Mutating a minibinder against thioredoxin

The target is bacterial thioredoxin: MADNMITLTDADFETQVLKSEKLTLVDFWAAWCGPCRALGVVLEDVAKTHEKQVKVGKMNVDEQPNTPAKYGVTTIPTLLLVKNGAVVDQIIGLVPKARIEEAIAKHA

The starting binder is a 68-residue miniprotein: GYKMVYVIYVRPSDDDPTTYRAFDAFDTLDKDGSKKLSKKNKRKLKKTVKKLKKKGIKFRIVLELVEQ

The predicted pose of the binder on its target:
Amino acid sequence: MADNMITLTDADFETQVLKSEKLTLVDFWAAWCGPCRALGVVLEDVAKTHEKQVKVGKMNVDEQPNTPAKYGVTTIPTLLLVKNGAVVDQIIGLVPKARIEEAIAKHA
Amino acid sequence: GYKMVYVIYVRPSDDDPTTYRAFDAFDTLDKDGSKKLSKKNKRKLKKTVKKLKKKGIKFRIVLELVEQ
Repeated sequence: MADNMITLTDADFETQVLKSEKLTLVDFWAAWCGPCRALGVVLEDVAKTHEKQVKVGKMNVDEQPNTPAKYGVTTIPTLLLVKNGAVVDQIIGLVPKARIEEAIAKHA
Repeated sequence: GYKMVYVIYVRPSDDDPTTYRAFDAFDTLDKDGSKKLSKKNKRKLKKTVKKLKKKGIKFRIVLELVEQ
């Protein structure tokens, strides 16, 4: 796992995401989900190239049931953008890096 | 080209969360990169999800890219 991506759990979501002042990208994924794994590779690059603007975390929906339910995440992969404790954007499905960069630029 | 498809995966056993398998699939509108479902397919997806919930069957929805 890349040093600039974090693994999120239901237990640490508040501290790591909601209390963060930095824009946080939350990737909801599952191990058996092919497009989820592909998005993860794109996000590794985003996390490295946009380290100053964003924090990138991943949440496995099979291991962490509460946060996906709380935020209505029913389709994977889903990328939530969170800033100052609020969801400011969402991207559903596998997308090119440029789409993610556009969302970062809008909200960072 | 590619189109996006919503695929419902079900988990036949609570003992192994990695045993999700494809149960049903719903094509998006025939437009480049569309994530939108027709009214018919939106209704069908909702109906299928309702049935799975009623039966207590665990499921996930995946938005997939499918080569045409």

Every structure and outcome here is a model's prediction, and none has been checked by experiment.

The first mutant, with Y20H and K36E in the binder, came out ahead of the starting design in the prediction. In a binder loop, Tyr20 had only packed against target Trp32, whereas histidine both packed and hydrogen-bonded, a plausible source of the gain. Position 36 made no steady contact. Binder Ile61 added a backbone hydrogen bond to target Thr74, while binder Arg60 lost its salt bridge to target Asp62. This became the current lead.

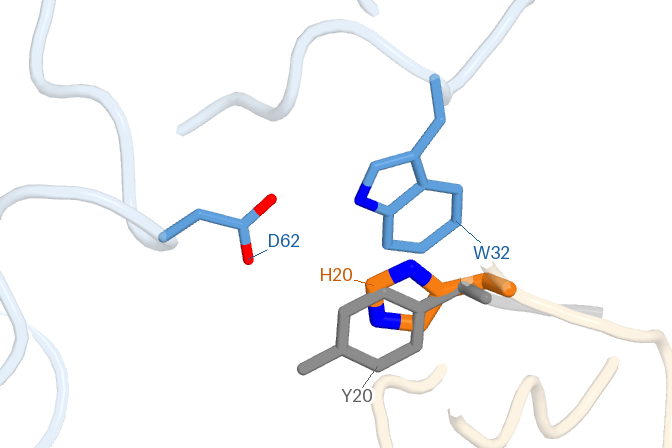
Y20H near target Trp32 and Asp62, with the old side chain gray, the new one orange and target residues blue. Throughout, dashed lines are the polar contacts of just the one model drawn; the text counts only contacts that most of the models share.

P17N, H20F and L63N together underperformed badly in silico. Phe20 still packed on target Trp32 but could not hydrogen-bond. In the binder's third strand, Asn63 kept the backbone bond to target Ile76 but lost leucine's packing on Ile92, probably a poor trade of a greasy side chain for a polar one. Pro17 had only grazed the target.

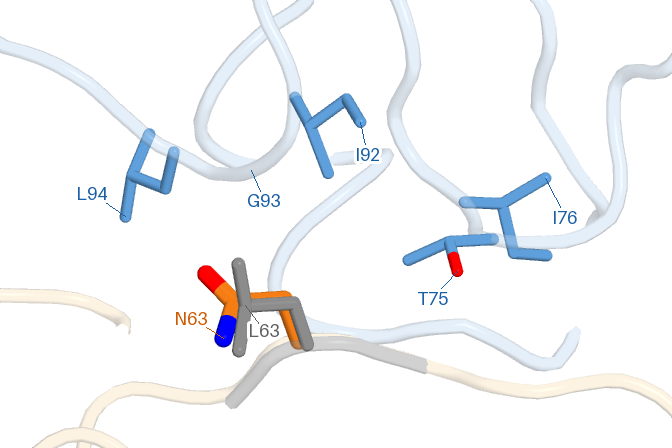
L63N with target Thr75, Ile76 and Ile92 to Leu94.

Y9I, R60L and V62A fell far behind in the prediction, with no reliable binding mode. All three original residues had packed on target Trp32, and binder Val62 also touched target Cys33, Pro35 and Ile76. Shrinking them together may have left too little surface against the indole ring.

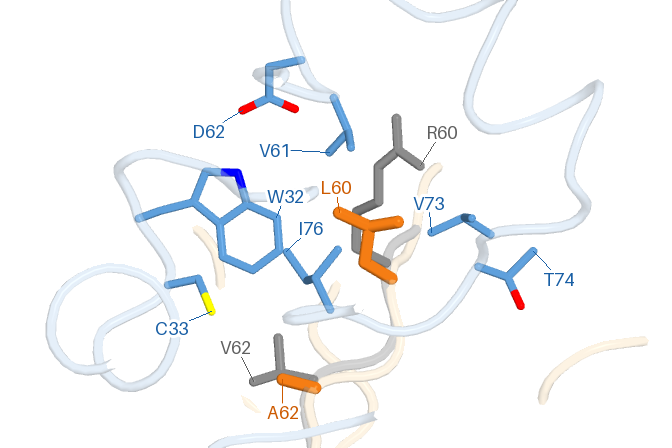
R60L and V62A with target residues including Trp32, Cys33, Val61 and Ile76.

The mutant with Y9L and L63Y also underperformed by a wide margin, and its placement was uncertain. Leucine removed the aromatic ring that met target Trp32 from the first strand, while tyrosine may have been too bulky where Leu63 lay against target Ile92 and Gly93.

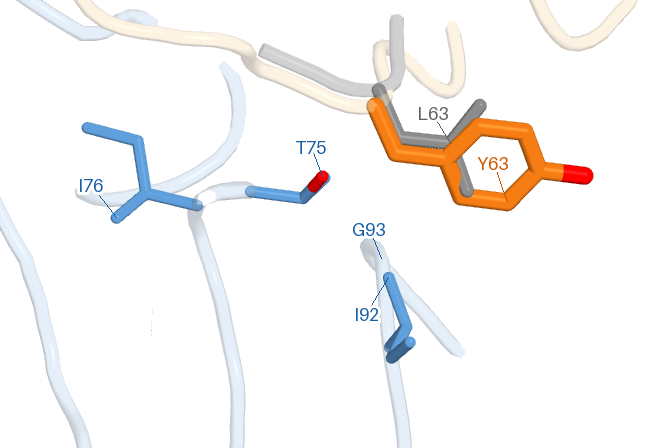
L63Y laid onto the earlier pose, with target Thr75, Ile76, Ile92 and Gly93.

With K35Y and I61Q, the binder came out far behind and could not be docked convincingly. Lys35 had hydrogen-bonded from a loop to the backbone of target Ile92. Ile61 had packed on target Thr75 and paired its backbone with Thr74 and Ile76, and a flexible, polar glutamine may support that pairing less well.

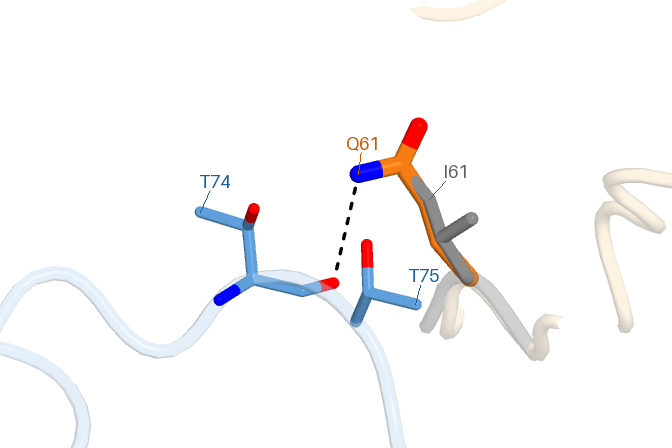
I61Q beside target Thr74 and Thr75.

M4W, K35L and R60L underperformed the current lead in silico. Trp4 packed on target Leu94, which methionine had only brushed, and Leu60 packed on target Trp32, Val61, Thr74 and Ile76. However, neither leucine could replace the lost hydrogen bonds to the backbones of target Ile92 and Val61, and binder Tyr6, Val62 and Leu65 each lost a contact. The added hydrophobic packing apparently did not compensate.

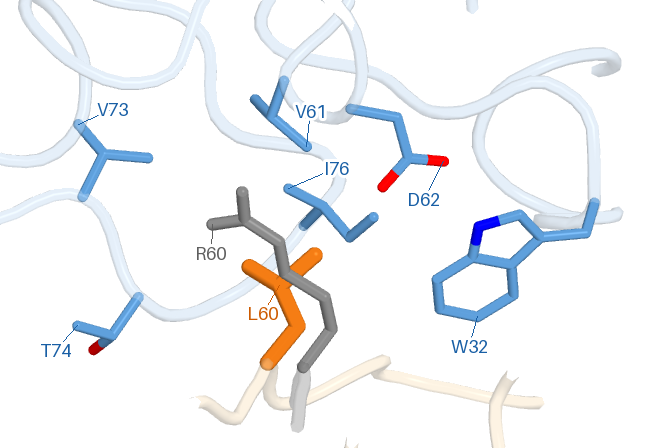
R60L among target Trp32, Val61, Asp62, Val73, Thr74 and Ile76.

Combining R60V, I61V and V62L put the binder far behind in the prediction, without a trustworthy pose. These consecutive strand positions had covered target Trp32, Thr75 and Ile76. Two of the swaps look conservative, but the loss of arginine prevents judging them separately.

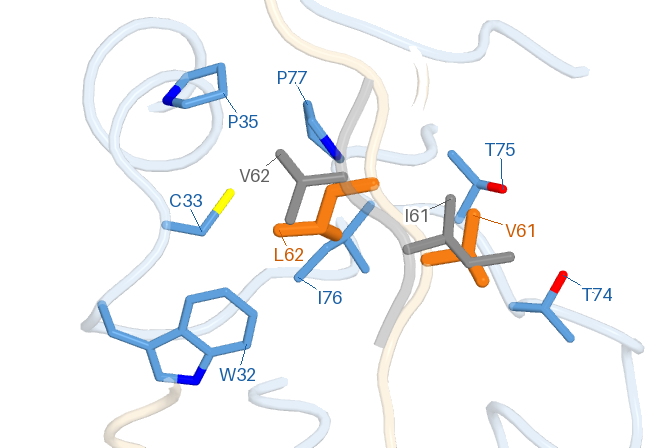
V62L and I61V laid onto the earlier pose, with target Trp32, Cys33, Pro35 and Thr74 to Pro77.

T18G, H20Y and R60K underperformed heavily, leaving the binding mode unresolved. Tyr20 undid the histidine substitution, and glycine may have loosened the loop beside target Trp32. Lysine preserved the charge at 60 but lacked arginine's reach and flat guanidinium group, which may matter against Trp32 and Val61.

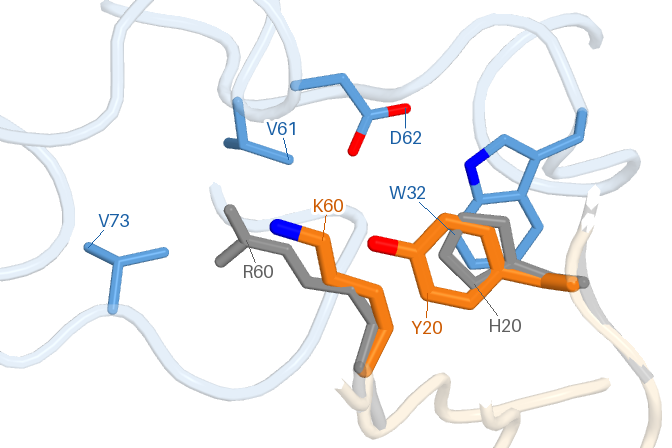
R60K and H20Y laid onto the earlier pose, with target Trp32, Val61, Asp62 and Val73.

Next came Y6R, T18S and R60H, which finished far behind with no dependable complex. Binder Tyr6 had packed on target Thr75, and arginine put a charge there. His60 was probably too short to reproduce arginine's bond to the target Val61 backbone. Thr18 had made little contact.

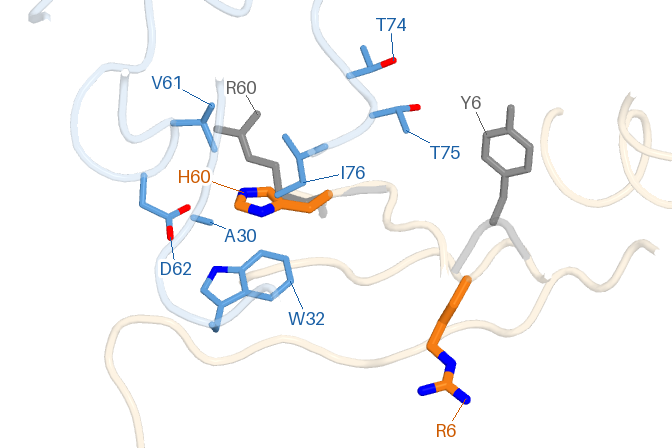
R60H and Y6R laid onto the earlier pose, with target residues including Trp32, Val61 and Thr75.

T18G, A25I and V62I came out well behind in the prediction and gave no convincing pose. Ala25, in the second strand, had no steady target contact, so isoleucine might have disturbed the fold. Alternatively, one extra carbon at 62 may have crowded target Trp32, Cys33, Pro35 and Ile76.

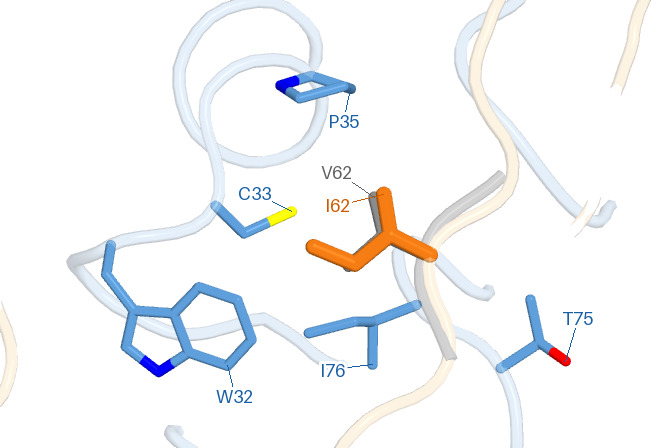
V62I against target Trp32, Cys33, Pro35, Thr75 and Ile76.

The pair Y9R and R60H underperformed severely, again without a reliable placement. Both original side chains had packed on target Trp32, and an arginine at 9 evidently did not make up for the changes.

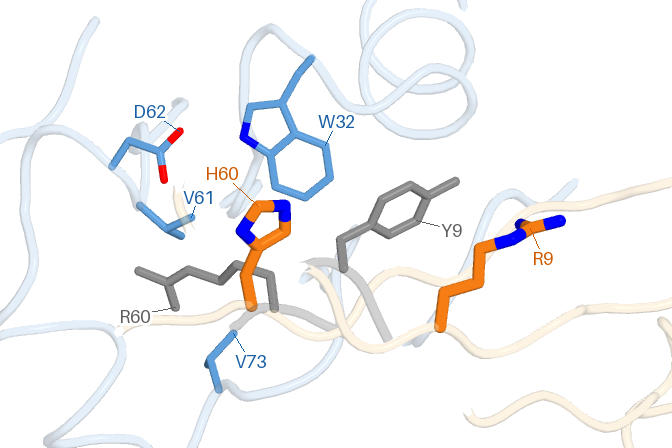
R60H and Y9R laid onto the earlier pose, with target Trp32, Val61, Asp62 and Val73.

H20F, R60A and L65Q came out behind the current lead. Phe20 and Ala60 still packed on target Trp32, but the hydrogen bonds from both positions disappeared, as did the contact with target Val61. Gln65 gave up leucine's packing on target Leu94. Any of these losses could have contributed.

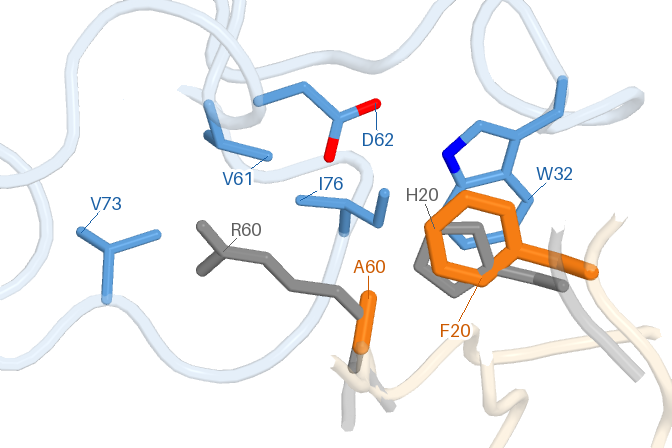
R60A and H20F with target Trp32, Val61, Asp62, Val73 and Ile76.

M4Y, T18E and K35R outperformed the current lead in silico and replaced it. Tyr4, in the first strand, hydrogen-bonded to the backbone of target Leu94, which methionine had hardly touched. Arg35 kept the bond to target Ile92, though close to the like charge of target Arg99, and Glu18 only skimmed Trp32. Binder Arg60 regained its salt bridge and Glu64 packed on target Pro35, while Leu65 lost its packing. The tyrosine's bond is an attractive explanation, but it was not isolated.

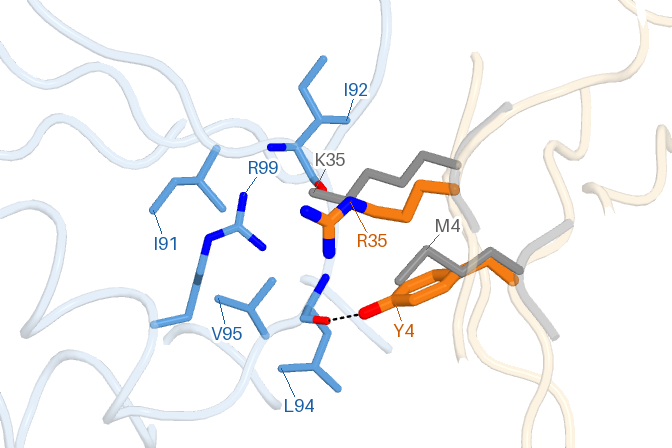
K35R and M4Y with target Ile91, Ile92, Leu94, Val95 and Arg99.

Y9I, R60M and L63H landed far behind in the prediction. Ile9 and Met60 still packed on target Trp32, but methionine lost the hydrogen bond to target Val61 and the salt bridge to Asp62, which binder Arg11 took up. His63 bonded to the target Leu94 backbone while Tyr4 stopped doing so, and the packing on target Ile92 vanished. As with asparagine, a polar residue seemed a poor substitute for Leu63.

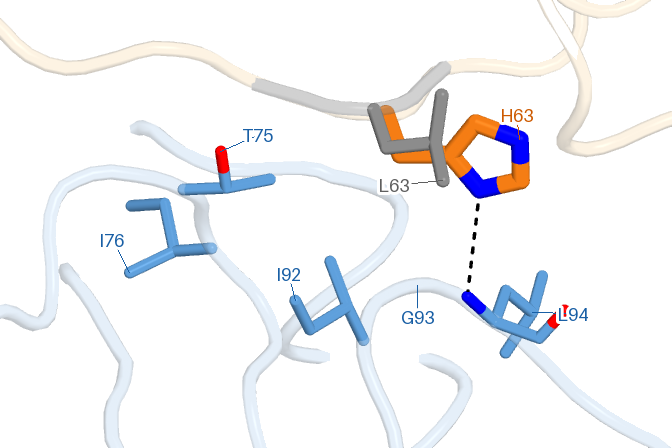
L63H with target Thr75, Ile76 and Ile92 to Leu94.

The mutant carrying E18K, H20Y and R35G underperformed by a large margin. Tyr20 lost the hydrogen bond to target Trp32, Gly35 lost the one to target Ile92, and binder Glu64 slipped off target Pro35. Position 18 remained marginal, so the missing bonds looked the likelier cause.

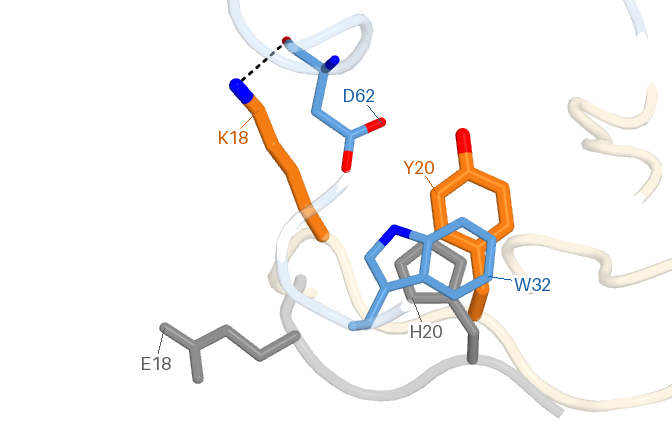
H20Y and E18K near target Trp32 and Asp62.

D32K and K42L came out about level with the current lead and were not kept. Neither binder position, one in a loop and one in the helix, contacted the target steadily before or after, consistent with the lack of change.

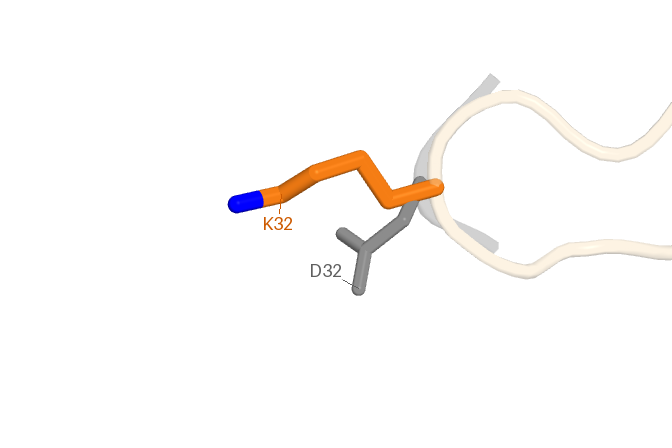
D32K, with no target residue close enough to be drawn.

R35K, E64Y and L65R dropped far behind in the prediction, and the binder adopted a different pose. Arg65 took over the backbone pairing with target Thr74 and Ile76, and Tyr64 packed on target Trp32, Val61 and Thr74 instead of Pro35. Lys35 lost touch with the target. The strand had apparently shifted register into a less favorable arrangement.

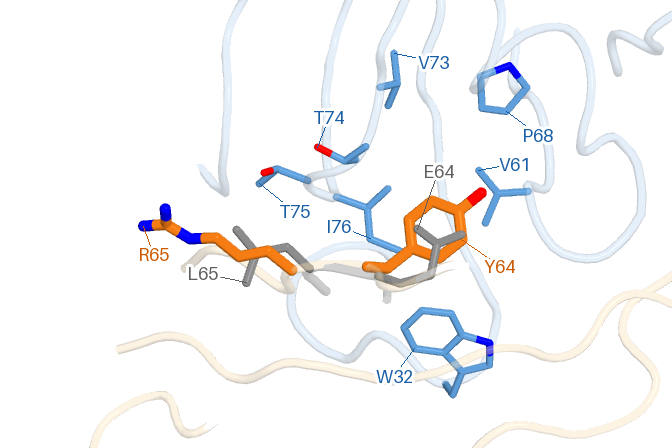
E64Y and L65R, with the old binder laid onto the new pose, near target residues including Trp32, Val61 and Thr74 to Ile76.

R35Q, V62L and E64Q underperformed markedly in silico. Gln35 kept the bond to target Ile92, Leu62 touched the same residues as valine, and Gln64 merely loosened the contact with target Pro35. These small differences do not explain so large a drop, although valine's stronger preference for strands may have mattered.

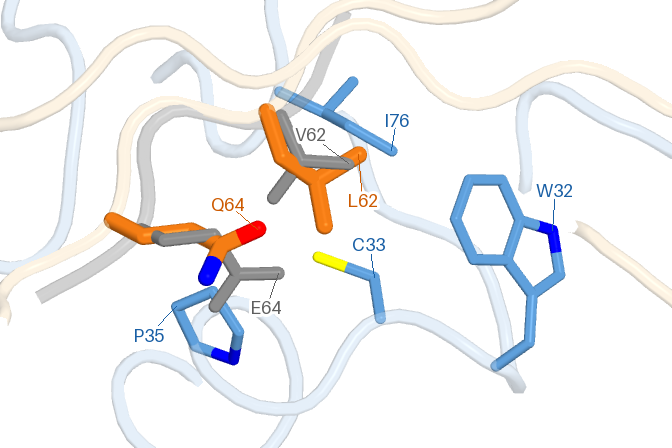
V62L and E64Q with target Trp32, Cys33, Pro35 and Ile76.

F23Y, D32K and R35K came out ahead in the prediction and became the current lead. Binder Tyr23 and Lys32 made no steady target contact. Lys35 kept the bond to target Ile92 without arginine's close approach to target Arg99. Reduced repulsion may have helped, though lysine had also sat near Arg99 in the starting design, and the mutations were not separated.

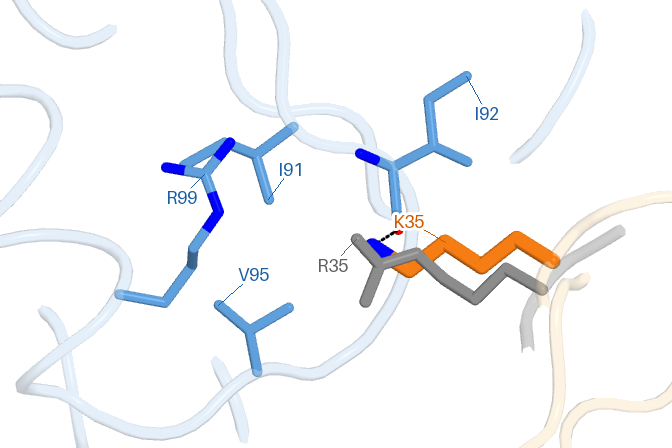
R35K with target Ile91, Ile92, Val95 and Arg99.

That mutant was the best overall, far ahead of the start in silico, with a confidently predicted interface. It carried M4Y, T18E, Y20H, F23Y, D32K and K36E, with position 35 back to lysine.

Its sequence is: GYKYVYVIYVRPSDDDPETHRAYDAFDTLDKKGSKELSKKNKRKLKKTVKKLKKKGIKFRIVLELVEQ

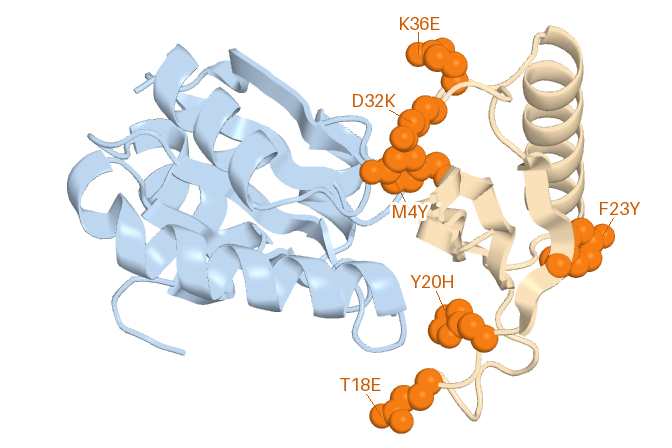
The final complex, target pale blue and binder pale orange, with side chains that differ from the start as orange spheres.

For this target, the predictions favor a binder strand that pairs with the backbone of target Ile76 through Ile61 and Leu63, with those hydrophobic side chains covering target Thr75, Ile92 and Gly93. Between them they favor a compact valine at 62, against target Trp32, Cys33, Pro35 and Ile76. Arginine at 60 combines packing on Trp32 with polar bonds to target Val61 and Asp62.

Around that strand, the predictions favor Tyr9 and a hydrogen-bonding His20 on target Trp32, Tyr6 on Thr75 and Glu64 on Pro35. Binder Tyr4 and Lys35 supply hydrogen bonds to the target backbone at Leu94 and Ile92.

They argue against replacing Arg60 or Tyr9, resizing Val62, putting polar or bulky residues at 63, trading hydrogen bonds for hydrophobic surface, and changing 64 and 65 in ways that shift the strand. Since every mutant carried several mutations, these preferences are inferred from recurring patterns rather than established one residue at a time.